The target is a NadR/Ttd14 AAA domain-containing protein from Bacteroidia.

Target sequence: MAEKIKHIVITGPESTGKTELARGLAEHFQTTWVPEYARSYVENLGRPYTRKDVETIARHQLLQEKEFQAKAQNGFLFFDTWLIITKIWFEVVYGECPDWVKEHISQSPIDLFLVCDTDLPWIPDSVRENGGEKRDELMEMYCREIESFGFPYAIVSGSGKARLNNALKFIHEKL

Starting minibinder sequence: MSERERRRREAYALAVALLALMRNNRDDSNSRKAARVRRRLQELFKGNPEEFQQFAFEFLAAFF

Modelled complex:
């Protein structure tokens, strides 16, 4: 009987070093991690993206999940960001999200979201007047989105090795 | 404050408002408000959908 693979998403602002955390957790558990796809796609596109490109990105994320699940070891698979941000992307730009994206999110076996906290430098100076409150509001809205699909989450503070240790503590406590 | 900085500040504020309205879309009033906020956000980019899309991509990367 095969052991169920725990799916853990690392998310949060790019400036928090979330990719470094995802890689470090995968290394600690001697398994793999699914790299973020959207940034590479858009930055290498050579033209403005379209709705079809965002759909292509979303479908590729599904293929990545299957591919990396086959590579996962020791009962863990980590993701550097995940499909919820792509849903929000559809909603902000196009006013709606395809039903198949929402359906996949709802049916996915994500066991935990680790949401990297960020500091004020990721907020542009022009909006910093209430920067702490706006950052907290955005964090709360994202966590509410995760909760709306029934996924557990933890907010991970710190940086470098301390953040890795905090993440490991949450994984042991919640999983 | 430069005109570019003012527009970016307003764009960020509208994007935050849009996310808040979309999160609570069980109310038809909030759906209509979200549509109006999205239109105003697009208008800040002079109706240029390519610039709006790039702003949205960068905004999401900066916060999520």
């Amino acid at each position: 009987m095969a052991e169920k693979i725990k799916h853990i998403v690392i998310t949060g602002p790019e400036s928090t070093g979330k990719t470094e955390l995802a890689r470090g957790l995968a290394e600690h558990f001697q398994t793999t991690w699914v790299p973020e796809y959207a940034r590479s796609y858009v930055e290498n596109l050579g033209r403005p993206y379209t709705r079809k490109d965002v759909e292509t990105i979303a479908r590729h994320q599904l293929l990545q999940e299957k591919e990396f699940q086959a590579k996962a070891q020791n009962g863990f698979l980590f993701f550097d960001t995940w499909l919820i941000i792509t849903k929000i992307w559809f909603e902000v730009v196009y006013g709606e999200c395809p039903d198949w994206v929402k359906e996949h999110i709802s049916q996915s076996p994500i066991d935990l979201f680790l949401v990297c906290d960020t500091d004020l430098p990721w907020i542009p100076d022009s909006v910093r007047e209430n920067g702490g409150e706006k950052r907290d509001e955005l964090m709360e809205m994202y966590c509410r989105e995760i909760e709306s699909f029934g996924f557990p989450y933890a907010i991970v503070s710190g940086s470098g090795k301390a953040r890795l240790n905090n993440a490991l503590k949450f994984i042991h406590e919640k999983l | 404050m430069s005109e570019r900085e003012r527009r970016r500040r307003e764009a960020y504020a509208l994007a935050v408002a849009l996310l808040a309205l979309m999160r609570n879309n069980r109310d038809d009033s909030n759906s209509r408000k979200a549509a109006r906020v999205r239109r105003r956000l697009q208008e800040l980019f002079k109706g240029n959908p390519e610039e709006f899309q790039q702003f949205a991509f960068e905004f999401l990367a900066a916060f999520f």

All structures and outcomes described here are computed predictions, and none has been measured.

The first candidate carries F63I in the binder's third helix, where Phe63 rests against target Leu138. The substitution is predicted to be neutral, so the starting design remains the current lead. Isoleucine also reaches Leu138, suggesting that this contact needs no aromatic ring.

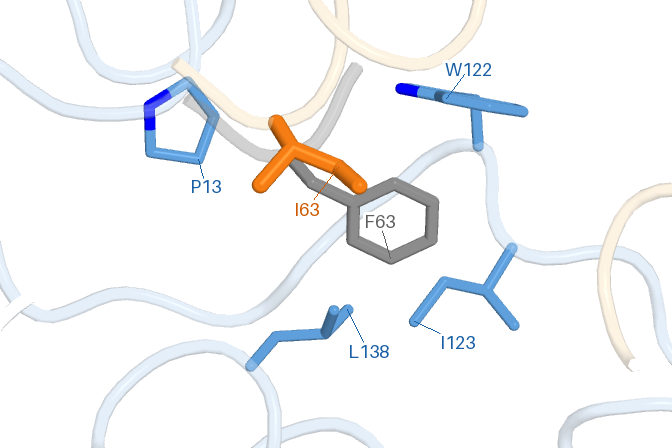
F63I near target Pro13, Trp122, Ile123 and Leu138, with the old side chain gray, the new one orange and target residues blue. Dashes in these pictures mark polar contacts in a single prediction; the text counts only contacts that most of the models share.

The next candidate pairs R23E with F63L. Arg23, in the first helix, lies against target Met141 and the like-charged Arg144, while Phe63 touches Leu138. Predicted affinity is essentially unchanged, and neither substitution is kept. Leucine preserves the Leu138 contact, and Glu23 replaces repulsion with a salt bridge to Arg144, whose benefit may be offset by the cost of desolvating the charges.

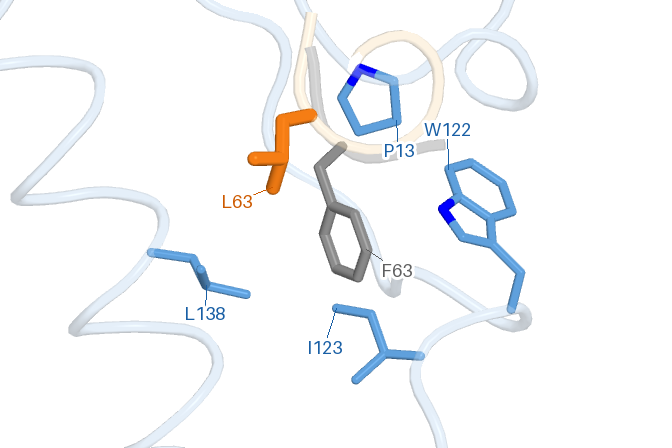
F63L with target Pro13, Trp122, Ile123 and Leu138.

A61Q lengthens a third-helix residue that only grazes target Glu14 and Arg39. It is predicted to be neutral and is set aside. Gln61 hydrogen-bonds to Glu14 backbone to backbone, so the longer side chain seems to add little.

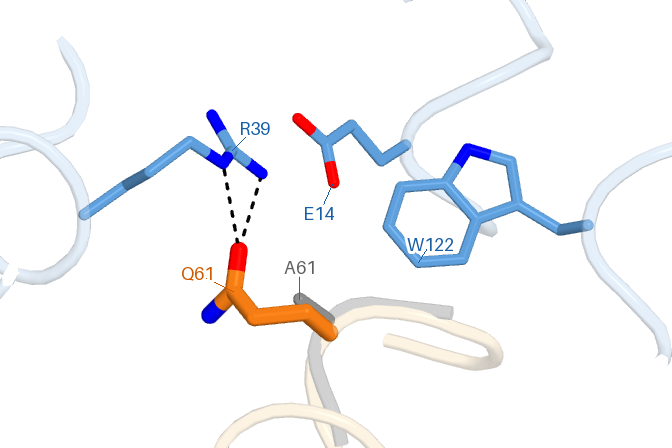
A61Q with target Glu14, Arg39 and Trp122.

V16L and M22Y enlarge first-helix residues that contact target Leu138 and Glu91, respectively. Predicted affinity holds steady, and the current lead stays. Leu16 additionally reaches target Glu137 and Met141, and Tyr22 hydrogen-bonds to the Gly95 backbone. Losses elsewhere, including the bond from binder Arg38 to the target Val92 backbone, may cancel these gains.

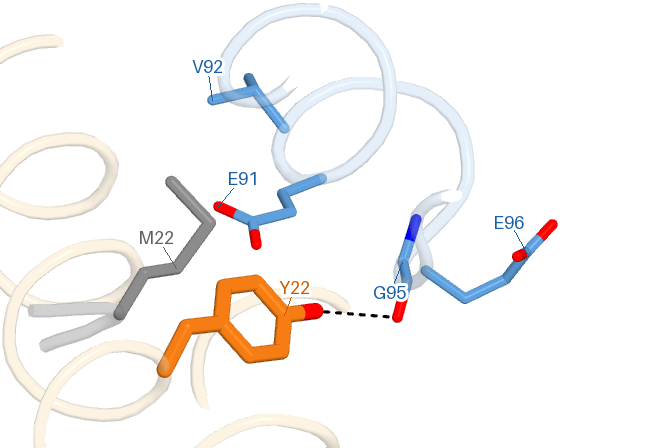
M22Y with target Glu91, Val92, Gly95 and Glu96.

Q53M and F63W both fall in the third helix. Gln53 lies against target Tyr49 and Val93 and hydrogen-bonds to Tyr49 and Tyr94, while Phe63 meets Leu138. The pair is predicted to be neutral and is not retained. Trp63 settles among target Gly12, Pro13, Ile85, Leu138, Met139 and Tyr142, but Met53 keeps only the hydrogen bond made by its own backbone. Added burial may balance the lost polar contacts.

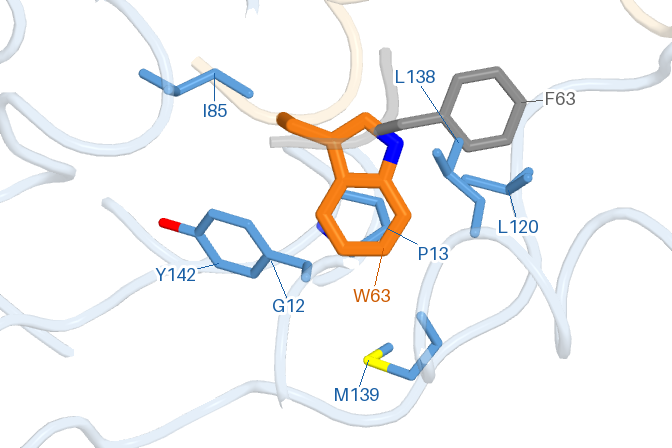
F63W with target Pro13, Ile85, Leu138, Met139 and Tyr142, the old binder overlaid on the new pose.

R38K alters a second-helix arginine that touches target Gly95 and hydrogen-bonds to the backbone of Glu91 and Val92. Predicted affinity decreases, and arginine stays. Lys38 bonds to the Tyr94 backbone instead. The broad guanidinium group probably spans the exposed carbonyls at the end of this target helix better than lysine's amine can.

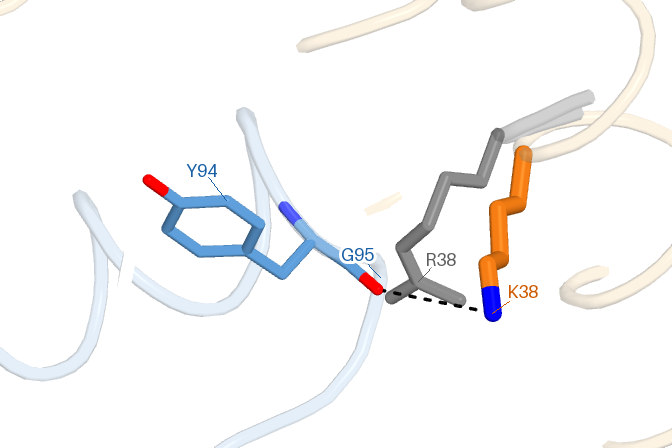
R38K with target Tyr94 and Gly95, the old binder overlaid on the new pose.

M22F and F63S replace residues that rest on target Glu91 and Leu138, respectively. The combination is predicted to be deleterious and is dropped. Phe22 adds contact with target Gly95, while Ser63 leaves Leu138 and hydrogen-bonds to Tyr142. Binder Leu60 also loses target Ile85. Poorer hydrophobic packing is a possible cause, but neither substitution can be singled out.

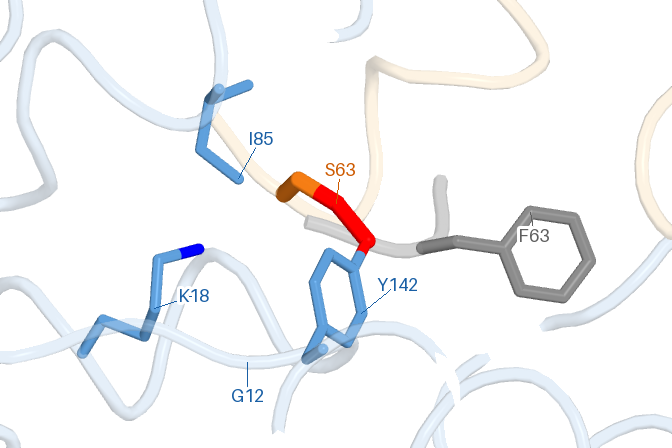
F63S with target Gly12, Lys18, Ile85 and Tyr142, the old binder overlaid on the new pose.

Another candidate combines L18V with F57Y. Leu18, in the first helix, contacts target Val92, and Phe57, in the third, sits among Arg39, Val42, Tyr49 and Trp89. Predicted affinity increases, making this the current lead. Val18 merely brushes target Glu91, while Tyr57 stays against Val42 and Trp89 and hydrogen-bonds to Glu43. Tyrosine plausibly suits a hydrophobic patch with an acidic rim, although its effect is not isolated. Binder Tyr12 and Phe64 also gain hydrogen bonds to target Lys134 and Lys18, respectively.

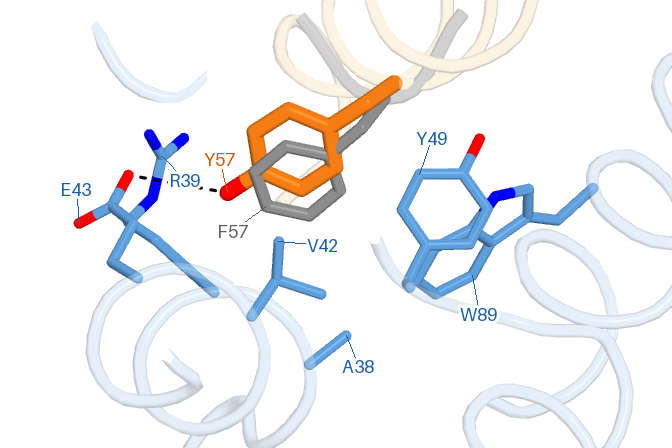
F57Y with target Arg39, Val42, Glu43, Tyr49 and Trp89.

F52W and F64V come next. Phe52, in the third helix, touches target Val93, while the terminal Phe64 lies among Glu36, Ala38, Arg39, Ile85 and Trp89, its backbone bonded to Lys18. Predicted affinity decreases sharply, and both are discarded. Trp52 still meets Val93, but Val64 scarcely reaches Ile85, and the binder shifts on the target. Emptying the terminal ring's pocket is a likely cause, though the bulkier Trp52 may contribute.

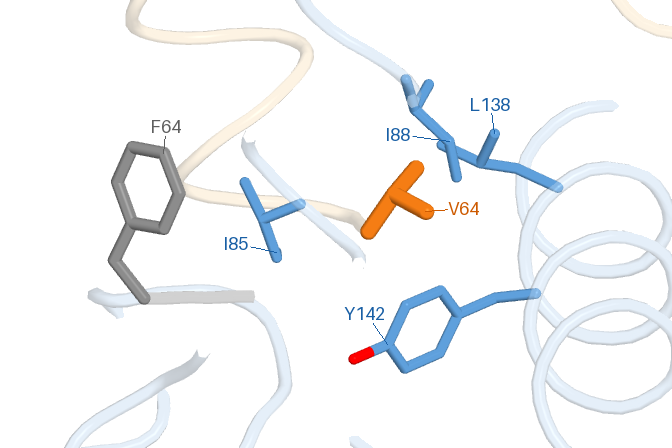
F64V with target Ile85, Ile88, Leu138 and Tyr142, the old binder overlaid on the new pose.

Y12E accompanies Q53N in the following candidate. Tyr12, in the first helix, contacts target Lys134 and Leu138 and bonds to the Lys134 backbone. Gln53 touches Val93 and hydrogen-bonds to Tyr49. The pair is predicted to be beneficial and becomes the current lead. Glu12 makes only marginal contact with Lys134, Asn53 retains its packing and its own backbone's bond with Tyr49, and binder Ala15 now meets target Val92. These thinner contacts do not readily explain the gain, although an acid near Lys134 may help electrostatically.

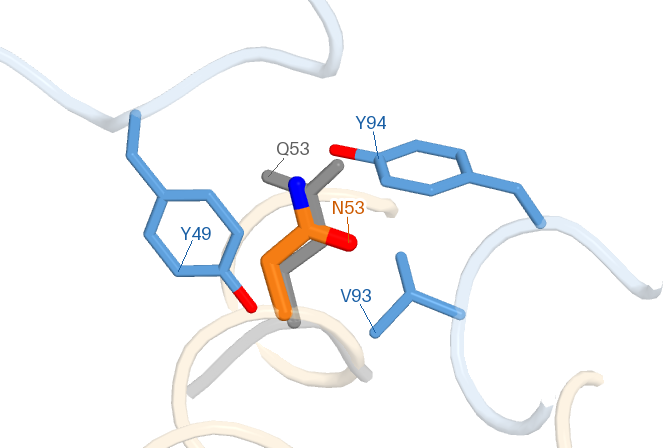
Q53N with target Tyr49, Val93 and Tyr94.

E12M and F52I replace the glutamate at the edge of target Lys134 and the ring resting on Val93. The pair is predicted to be strongly deleterious and is rejected. Met12 finds no stable partner, Ile52 moves to target Tyr49, and binder Ala15 loses Val92. Phenylalanine may fit the surface around Val93 particularly well, but the lost charge at position 12 could also matter.

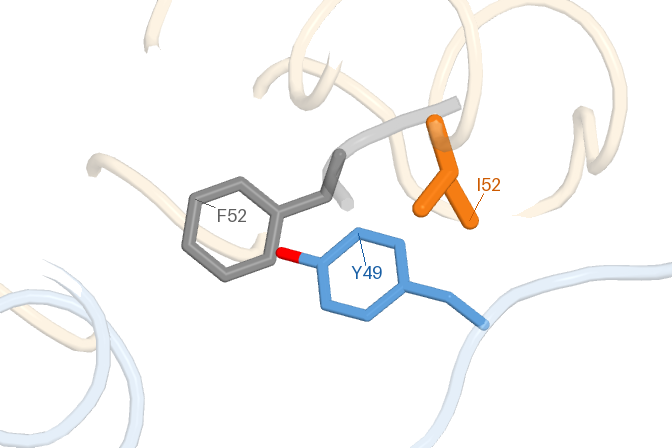
F52I with target Tyr49, the old binder overlaid on the new pose.

A62E changes a third-helix alanine whose backbone bonds to that of target Glu14. Predicted affinity barely moves, leaving the current lead in place. Glu62 keeps that bond, hydrogen-bonds to target Ser15 and forms a salt bridge with Arg135. Binder Arg23 meanwhile loses its salt bridge to target Glu145, so the gains and losses may cancel.

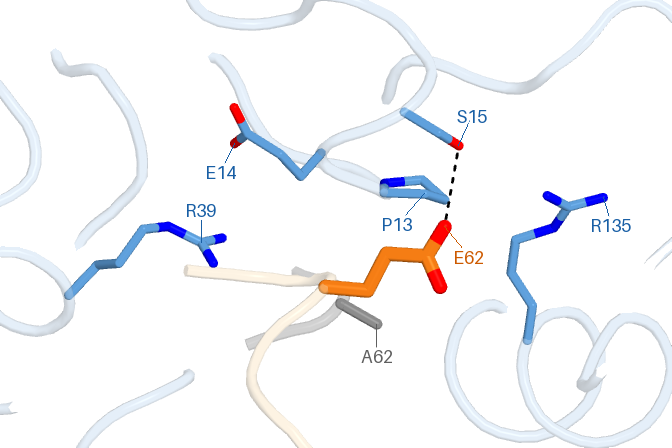
A62E with target Pro13, Glu14, Ser15, Arg39 and Arg135.

M1L is tried together with F63S. Met1 has no lasting target contact, whereas Phe63 now nestles among target Gly12, Pro13, Ile85, Leu138, Met139 and Tyr142. The pair is predicted to be neutral and is not carried forward. Leu1 remains free, and Ser63 only skims Pro13 and Leu138. Binder Phe64 picks up target Leu138 and a backbone bond to Thr11, perhaps compensating for the missing ring.

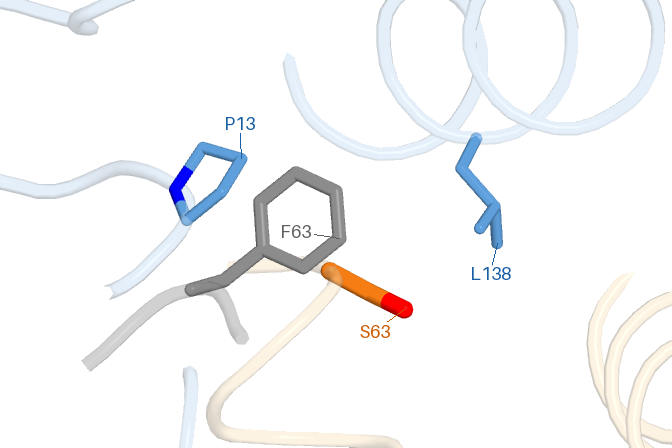
F63S with target Pro13 and Leu138, the old binder overlaid on the new pose.

L41I affects a second-helix leucine in slight contact with target Val92. Predicted affinity decreases, so leucine is retained. Ile41 has no consistent target contact, and binder Ala15 loses Val92. The cause may be indirect, since a β-branched side chain can disturb packing between the binder's own helices.

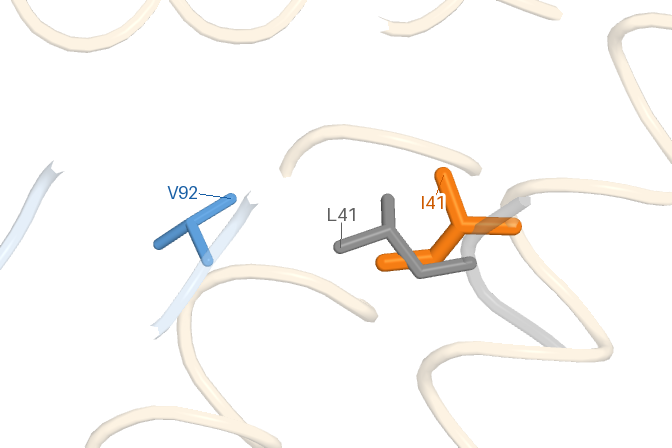
L41I with target Val92.

E12D and Y57F shorten the acid near target Lys134 and remove the hydroxyl from a ring lying on Val42, Tyr49 and Trp89. Together they are predicted to be deleterious, and the current lead stands. Asp12 forms a salt bridge with Lys134, and Phe57 keeps the ring's contacts and adds target Arg39, which binder Phe64 loses. The contacts give no clear explanation. The result fits a preference for tyrosine, but its bond to target Glu43 is already absent in the current lead, and aspartate's lower helix propensity could also be responsible.

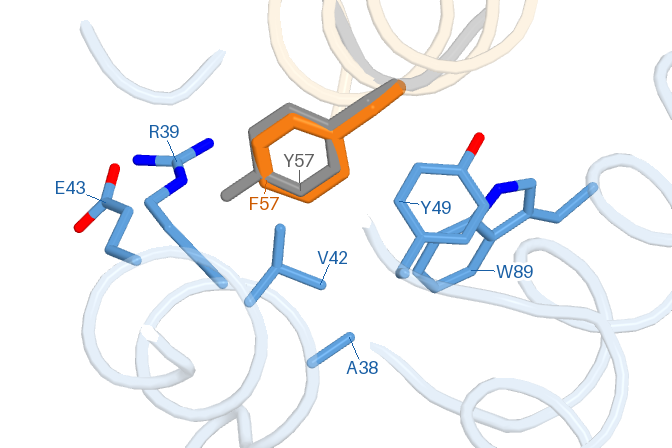
Y57F with target Arg39, Val42, Glu43, Tyr49 and Trp89.

L19V shortens a first-helix residue that contacts target Ile88, Glu91, Val92 and Met141. Predicted affinity increases, and this candidate becomes the current lead. Val19 keeps Ile88 and Met141, exchanging Glu91 and Val92 for Glu145, while binder Arg23 gains target Ser148. The smaller side chain may let the helix seat more comfortably.

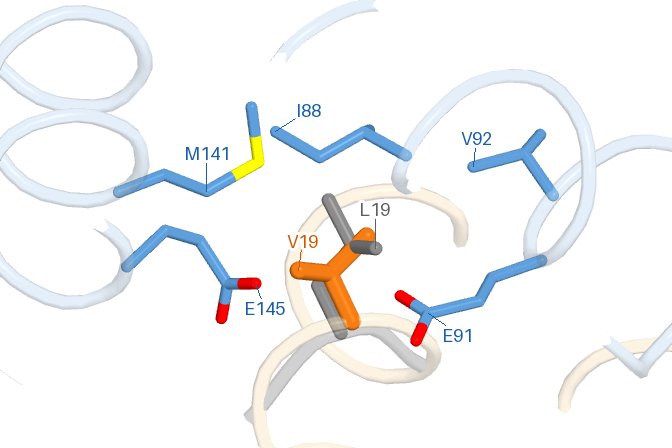
L19V with target Ile88, Glu91, Val92, Met141 and Glu145.

This design is the best overall. It carries Y12E, L18V, L19V, Q53N and F57Y, with a confidently modelled interface and a predicted affinity far above that of the starting design.

Final sequence: MSERERRRREAEALAVAVVALMRNNRDDSNSRKAARVRRRLQELFKGNPEEFNQFAYEFLAAFF

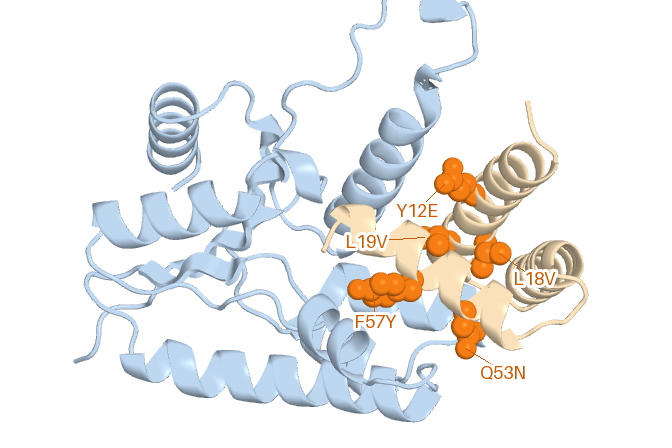
The final complex, with the target pale blue, the binder pale orange and side chains that differ from the start as orange spheres.

The predictions favor a binder that covers the target's hydrophobic surface around Ile85, Ile88, Trp89, Val92 and Val93 and secures its edges with hydrogen bonds. In the third helix and tail, this means Phe52 on target Val92 and Val93, Tyr57 between Val42, Trp89 and Glu43, Leu60 on Ile85, Ile88 and Trp89, and Phe64 beside Arg39 and Ile85. Single substitutions most directly support the compact Val19 against target Ile88 and Met141, Arg38 for the backbone around Val92, and leucine at binder position 41. Glu12, Val18, Asn53 and Tyr57 are favored only as members of pairs.

Binder position 63 tolerates varied side chains despite its extensive contacts, and new salt bridges from positions 23 and 62 bring no predicted gain. The predictions argue against lysine at 38 and isoleucine at 41, and most strongly against the paired substitutions that replace Phe52 along with either Phe64 or Glu12.